Engineer: The starting design is an antibody Fv against a putative restriction endonuclease domain-containing protein from Fimbriimonas ginsengisoli, numbered sequentially along each chain.

Target: MAGASRNQLELQSALATEIGAALKGRPCRLLGQDTKVWIDKTNVYFYPDATIACPPNFVDDANGVIDNPTVIFEVLSTGTATFDRSAKFADYRSLSSLRDYVLIDSERRVVEVFSLEDGEWLVRSYESGSMRIPSVNVDVDLDELYRHVVLK

Starting design: VH: QVQLPESGPRLVKPSETLSLTCSVSGESISNEAAWWTWIRQHPGKGLEWIGNILPIGVRQYSPSLKTRLTISIDTSKNQFYLRLNSATAADTAVYYCARANELLDDDGWRFKKVDVWGQGTTVTVSS VL: DIVMTQSPLSLPVTPGEPASISCRSSQSFVEYNRRPYVDWYLQKPGQSPQLLIYLASNRFSGVPDRFSGSGSGTYFTLKISRVEAEDVGVYYCMQNTPSGPTFGQGTKVEIK

The two are predicted to dock like this:
Amino acid sequence: MAGASRNQLELQSALATEIGAALKGRPCRLLGQDTKVWIDKTNVYFYPDATIACPPNFVDDANGVIDNPTVIFEVLSTGTATFDRSAKFADYRSLSSLRDYVLIDSERRVVEVFSLEDGEWLVRSYESGSMRIPSVNVDVDLDELYRHVVLK
Amino acid sequence: QVQLPESGPRLVKPSETLSLTCSVSGESISNEAAWWTWIRQHPGKGLEWIGNILPIGVRQYSPSLKTRLTISIDTSKNQFYLRLNSATAADTAVYYCARANELLDDDGWRFKKVDVWGQGTTVTVSS
Amino acid sequence: DIVMTQSPLSLPVTPGEPASISCRSSQSFVEYNRRPYVDWYLQKPGQSPQLLIYLASNRFSGVPDRFSGSGSGTYFTLKISRVEAEDVGVYYCMQNTPSGPTFGQGTKVEIK
């Protein structure tokens, strides 16, 4: 795994803080960036920046592999967003557990939340206020998420 | 060269569903960078974005229209569609389909250009 | 929603003279993002809109160099250095943030 930029590190830390606080006392758990998600249909492994599973099903405890994410978070670097919206997302959507897919831009204040609603996937973009993650009933304040992000 | 002809009924009765088709020619609708777009222009007023659809079937809707709006795509026919339920006179407009092509700038930032427009089709909602 | 307000709404011009159209956004793009997500379109009579300027200042392919765009923050300007008869039509600014675009009201440019 390539090294993370300053902004990616700050976003990953803020995400863990905000989501972790929101999930306290609930059966859903946030798992960090070393978690592997196995896509059985294509036999591919992804390493999301964070994931929520309710509860996680570890198919390989020793290597930290789950197969049942409810929410996937990806912190975008320059040039990766098209792949994250296309082939990668298509593989994640094959998992019946997935309800939300969240793309967080590290170089501008933009969050895209892809949500499964009534059998269809919708995208909402957030640039201010709070983003909504419907499947786990969590709101994340973008001011807190981006507090230490340095924009060019 | 990419062309985006719109088609569908030009007269819609109040409370009925407005339905339009955009046929994409000169390019595959499966272009991963394309946000396939509907925009309308009201009589004597400006332009209003309606919504987008990605080739993988993900939709983005204008909040003001979301409750009545469905945008869909059929990649085998190279077409995408607009459905707007419960039409009223306020929906009378020229409807354009368009391609919003997502690109990177010199600094690697993503942006969209609405760089191809259809010719437009006038839809009148009237009894 | 970000509201885009154009001025003037009607602009009679004489060929050969300069013209200027302004667009003000209800929110600053600089505070959260440092990119000027403002585009300009021309809709000639009887035609569909066509892109002129993107990201506030970049001319789209094939657009004559008499068109220029500038601005940052909340205030953006399209200038035509010497108006030609073919430049008549309605000019729109558009904010183009990821949450979805919104358009200004349009500026009708016509020959005096």

How does it sit?

Analyst: Every structure and binding effect here is computed, not measured. Heavy-chain CDR-H2 pairs its backbone with the target's strand at Trp121 and Val123, and packs against helical Phe89. CDR-H3 reaches the target's Arg85 and Arg108, while the light chain covers target Arg109, Ser125, Glu127 and Lys152.

Engineer: Would heavy-chain Gly57 to Asn with light-chain Arg34 to Trp tighten or loosen the grip?

Analyst: Neither, likely, so the parent sequence stays. In CDR-H2, Gly57 grazes the target's Trp121, and Asn adds only a brush with Arg93. In CDR-L1, Trp gives up Arg34's packing and hydrogen bond with target Lys152. Those contacts appear dispensable, unless Asn compensates.

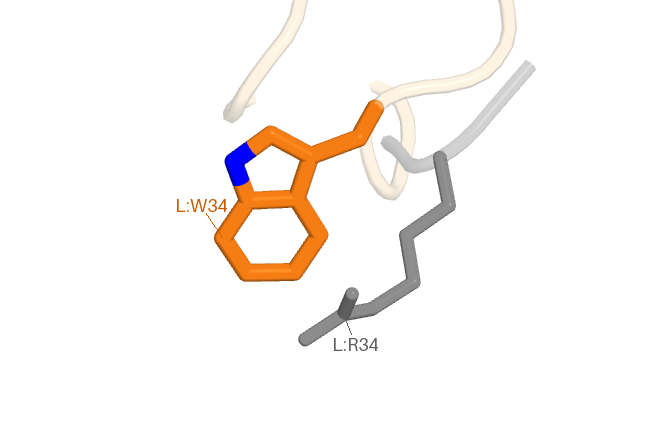
Light-chain Arg34 to Trp, with the old side chain gray, the new orange, and no target residue (blue elsewhere) close enough to draw. Here and below, any dashes link polar atoms that lie close in one sampled model; the text counts only contacts that most of the models share.

Engineer: Estimate whether heavy-chain Glu102 to Asp with light-chain Tyr32 to Trp improves, impairs or maintains binding.

Analyst: It likely impairs it severely. In the parent sequence, Glu102 of CDR-H3 forms a salt bridge with target Arg85, and Tyr32 of CDR-L1 rests on target Arg109. The variant cannot be placed reliably. Asp may be too short or Trp too bulky, but neither is tested alone.

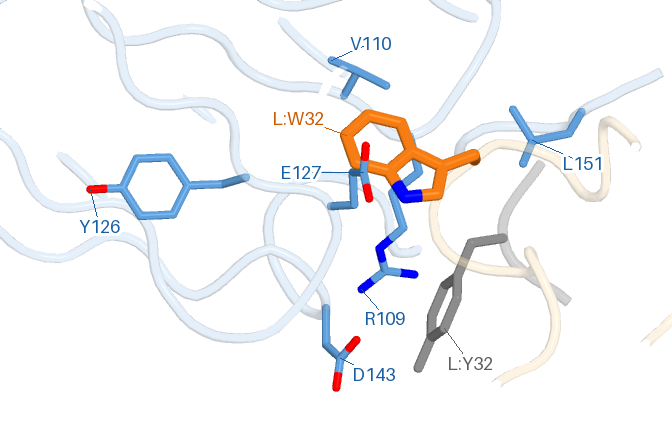
Light-chain Tyr32 to Trp, overlaid on the parent pose near target Arg109, Val110 and Glu127.

Engineer: Tell me if light-chain Asn33 to Met with Arg34 to Asp compromises binding.

Analyst: Yes, predicted binding is badly compromised. These CDR-L1 residues originally hydrogen-bond to the target backbone at Arg109 and Lys152, respectively. Met lacks Asn's amide and Asp reverses Arg's charge, so either could matter, but no trustworthy pose emerges to tell us which.

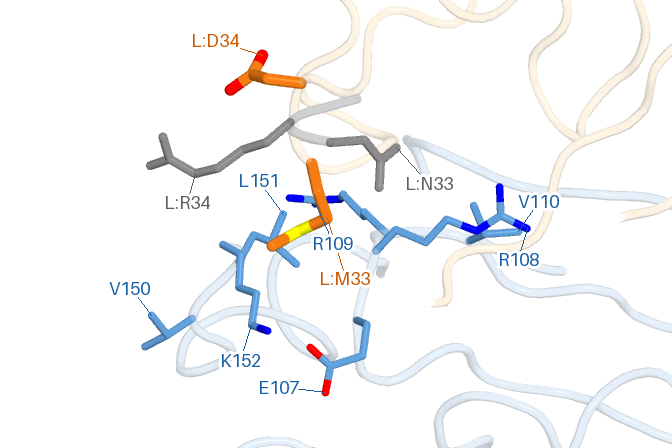
Light-chain Asn33 to Met and Arg34 to Asp, overlaid on the parent pose near target Arg109 and Lys152.

Engineer: Would heavy-chain Arg59 to Lys with light-chain Tyr32 to Phe tighten or loosen the grip?

Analyst: Tighten it, by prediction, and this becomes the parent sequence. Lys59 keeps CDR-H2's backbone pairing and its packing on target Glu120 and Leu122, and adds a salt bridge with Glu120. Phe, without Tyr's hydroxyl, still lies against target Arg109. The new charge pair is a plausible cause, though the substitutions aren't separated.

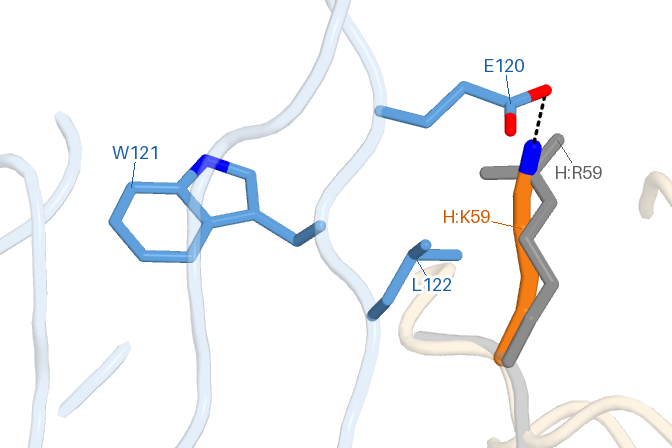
Heavy-chain Arg59 to Lys beside target Glu120, Trp121 and Leu122.

Engineer: What is your estimate for heavy-chain Ile56 to Leu with light-chain Asn33 to Phe?

Analyst: It likely impairs binding, so neither is kept. In CDR-H2, Leu retains Ile56's contacts with target Ser86 and Arg93 but loses Phe89. Phe33 trades Asn's hydrogen bond to target Arg109 for packing on Val110 and Glu127. Heavy-chain Glu32 also leaves the target's helix. Any of these losses could contribute.

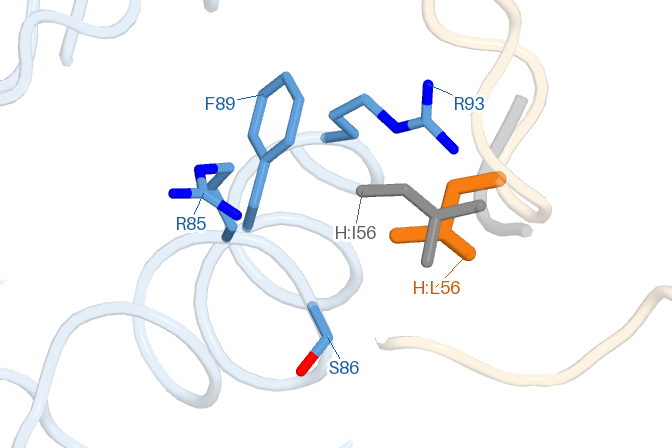
Heavy-chain Ile56 to Leu among target Arg85, Ser86, Phe89 and Arg93.

Engineer: Does light-chain Phe32 to Val compromise binding?

Analyst: No, predicted binding is intact, though no better, so Phe stays. The ring packs on target Arg109, which the smaller Val hardly reaches. That packing seems to contribute little.

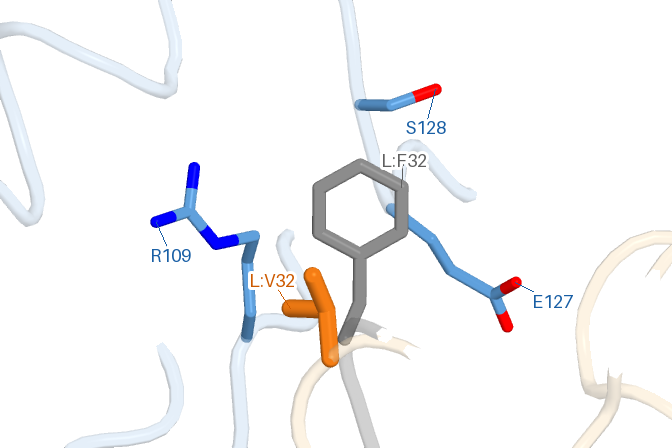
Light-chain Phe32 to Val near target Arg109, Glu127 and Ser128.

Engineer: Would heavy-chain Gly108 to Ser tighten or loosen the grip?

Analyst: Neither, likely, and Gly remains. Both residues hydrogen-bond to the target's Arg108 through the CDR-H3 backbone, which presumably explains why a small side chain makes little difference.

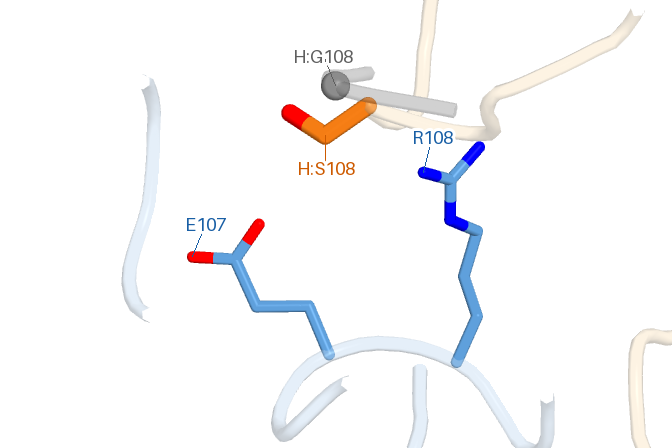
Heavy-chain Gly108 to Ser beside target Glu107 and Arg108.

Engineer: Estimate the effect of heavy-chain Glu102 to Leu.

Analyst: It likely impairs binding sharply. Leu cannot form the salt bridge and only skims target Arg85, while heavy-chain Glu32 loses target Thr82 and Ser86. With just one substitution, this suggests that Arg85 needs an acidic partner.

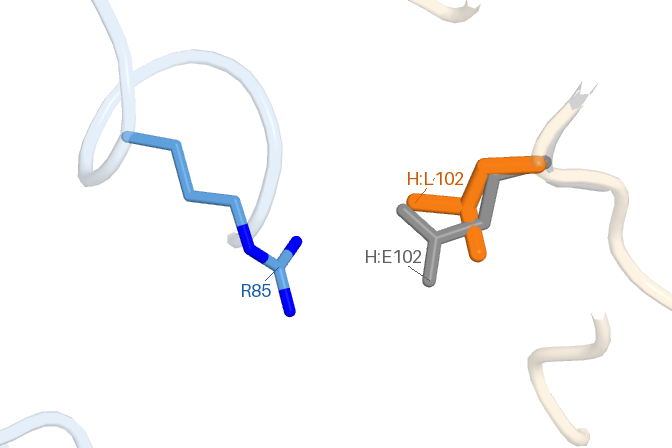
Heavy-chain Glu102 to Leu beside target Arg85.

Engineer: Tell me if heavy-chain Ile56 to Ser compromises binding.

Analyst: Yes, the prediction is weaker. Small, polar Ser loses Ile's packing on target Ser86 and Phe89, along with the backbone hydrogen bond to Arg93. Leu also lost Phe89, so both shape and hydrophobic bulk may matter here.

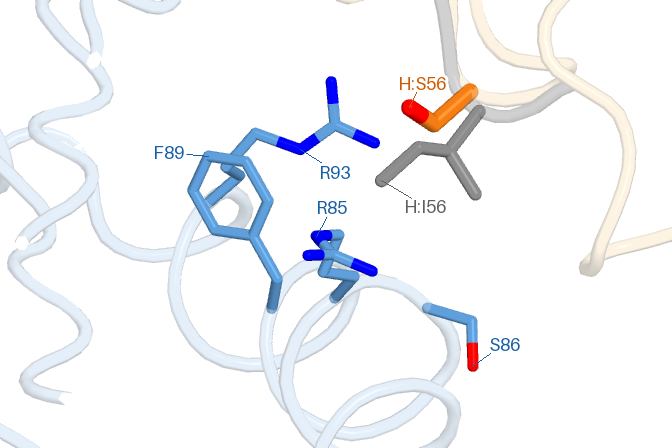
Heavy-chain Ile56 to Ser among target Arg85, Ser86, Phe89 and Arg93.

Engineer: Would light-chain Gly100 to Gln tighten or loosen the grip?

Analyst: It is expected to tighten it, and Gln joins the parent sequence. Neither residue at this CDR-L3 position holds a lasting contact with the target. Elsewhere, heavy-chain Tyr61 gains packing on target Glu120 and the heavy-chain Asp107 backbone bonds to target Arg108, while heavy-chain Glu32 loses target Ser86. The effect may be indirect, through loop shape, but the contacts don't establish that.

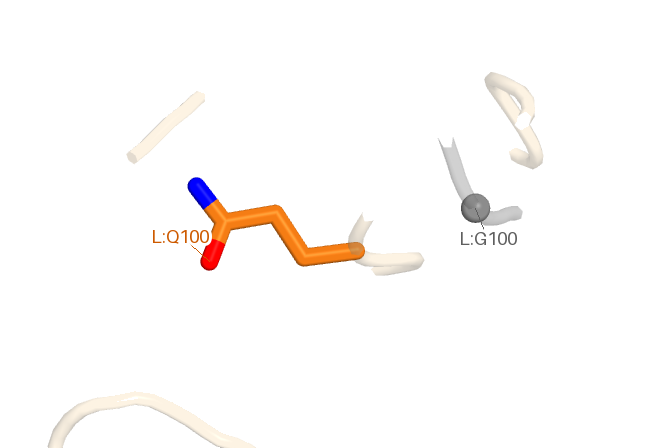
Light-chain Gly100 to Gln, with no target residue close enough to draw.

Engineer: Does heavy-chain Arg110 to Pro improve, impair or maintain binding?

Analyst: It likely impairs it greatly. This CDR-H3 arginine packs on the target's Arg85 despite their like charges. Pro instead packs on target Arg108 and bonds to it through the backbone, while heavy-chain Asp107 loses its own bond there. Proline's rigid ring may distort the loop, outweighing any relief from repulsion.

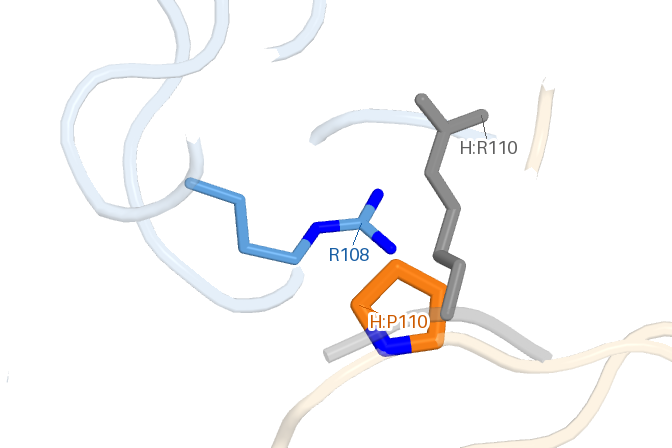
Heavy-chain Arg110 to Pro near target Arg108, with the parent overlaid on the variant's pose.

Engineer: Is binding compromised by heavy-chain Glu102 to Gly?

Analyst: Yes, heavily, as modelled. Gly has no side chain to offer target Arg85, and the pose shifts. Heavy-chain Val58 loses target Trp121, and heavy-chain Tyr61 loses target Glu120. New contacts, including a salt bridge from heavy-chain Asp107 to target Arg108, don't compensate. Glu102 appears to help position the whole Fv.

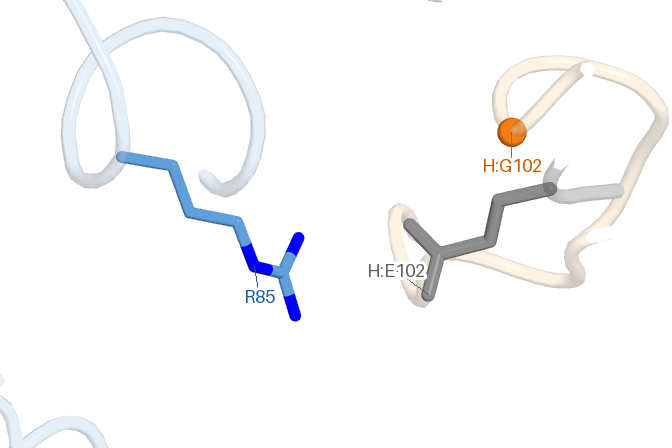
Heavy-chain Glu102 to Gly beside target Arg85.

Engineer: Would heavy-chain Glu102 to Gln with Gly108 to Glu tighten or loosen the grip?

Analyst: Loosen it considerably, by prediction. Gln is about Glu's size but neutral, and it loses target Arg85. Glu108 replaces Gly's backbone hydrogen bond to target Arg108 with a salt bridge, and heavy-chain Trp109 moves from that arginine to target Ala81 and Arg85. The result fits the other losses at position 102, although Glu108 may share the blame.

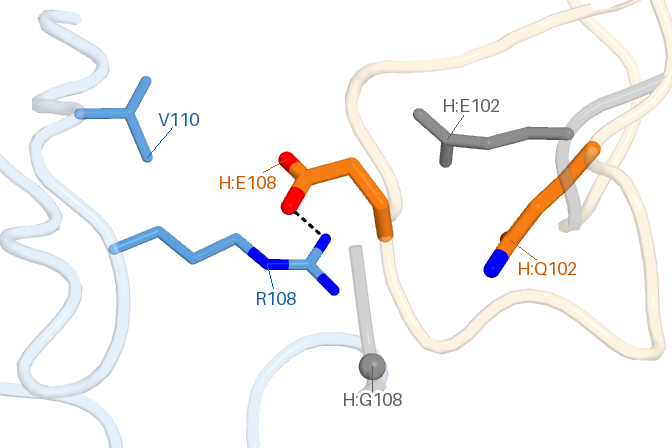
Heavy-chain Glu102 to Gln and Gly108 to Glu, overlaid on the variant's pose with target Arg108 and Val110.

Engineer: Estimate what light-chain Phe32 to Ile does.

Analyst: It likely maintains binding, and Phe stays. In this parent sequence the ring only grazes target Glu127 and Ser128, and Ile makes no persistent contact. As with Val, there seems little to lose.

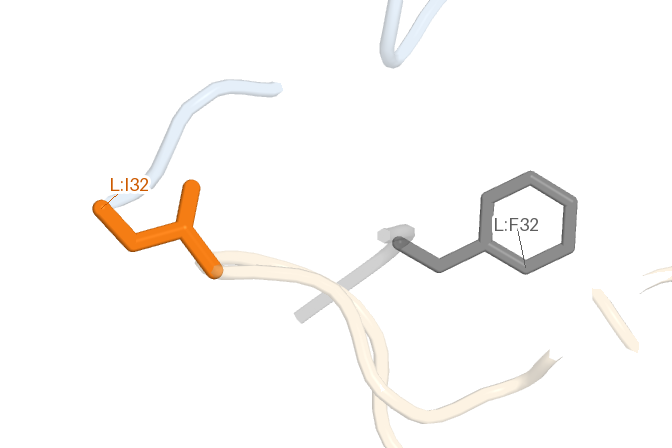
Light-chain Phe32 to Ile, with no target residue close enough to draw.

Engineer: Tell me if light-chain Ser99 to Asn compromises binding.

Analyst: It doesn't; it strengthens predicted binding and is kept. In CDR-L3, Ser99 scarcely reaches target Ser125. Asn packs on target Arg124 and Ser125 and hydrogen-bonds to the Ser125 backbone, while heavy-chain Gln60 gains a bond to the backbone of target Val123. The longer amide seems well suited to this exposed strand edge.

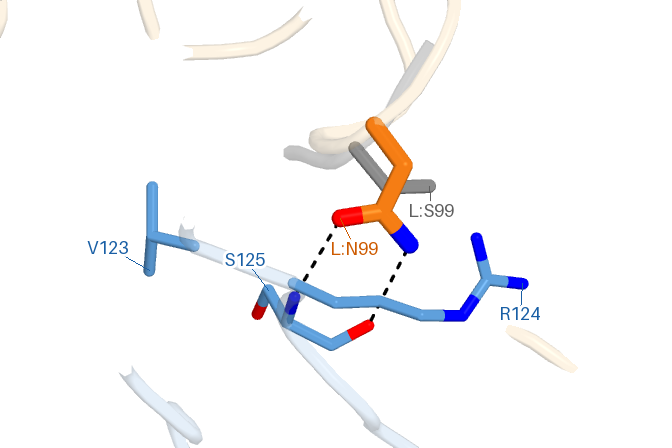
Light-chain Ser99 to Asn beside target Val123, Arg124 and Ser125.

Engineer: Which design is best overall?

Analyst: The one carrying heavy-chain Arg59 to Lys and light-chain Tyr32 to Phe, Ser99 to Asn and Gly100 to Gln. It is predicted to bind far better than the start, with a confidently modelled interface.

Final design: VH: QVQLPESGPRLVKPSETLSLTCSVSGESISNEAAWWTWIRQHPGKGLEWIGNILPIGVKQYSPSLKTRLTISIDTSKNQFYLRLNSATAADTAVYYCARANELLDDDGWRFKKVDVWGQGTTVTVSS VL: DIVMTQSPLSLPVTPGEPASISCRSSQSFVEFNRRPYVDWYLQKPGQSPQLLIYLASNRFSGVPDRFSGSGSGTYFTLKISRVEAEDVGVYYCMQNTPNQPTFGQGTKVEIK

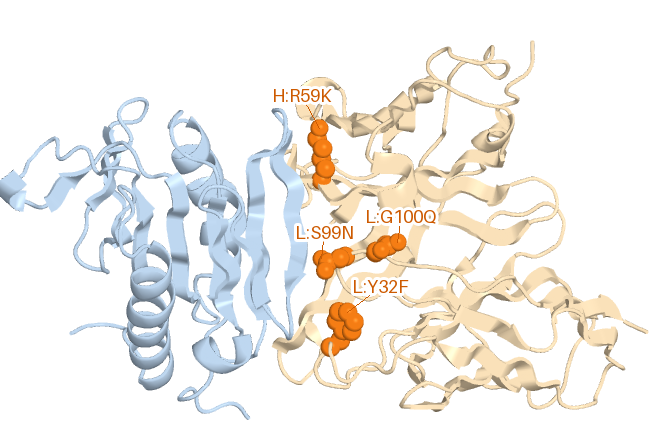
The final complex, with the target pale blue, the binder pale orange and the substituted side chains as orange spheres.

Engineer: What does this target want from a binder?

Analyst: The predictions favor Glu at heavy-chain 102, facing target Arg85, since every variant replacing it fares far worse. They also favor hydrophobic Ile56 and Val58 on the heavy chain against target Phe89. Along the target's strand, they favor backbone pairing at Trp121 and Val123, heavy-chain Lys59 opposite Glu120, and light-chain Asn99 bonding to Ser125. Light-chain Gln100 helps for unclear reasons.

Light-chain 32 accepts Phe, Val or Ile, and heavy-chain 108 accepts Gly or Ser. The predictions argue against removing the charge at heavy-chain 102, putting Ser at heavy-chain 56, or putting Pro at heavy-chain 110. Keeping light-chain Asn33 bonded to target Arg109 also looks prudent, though that evidence comes only from paired substitutions.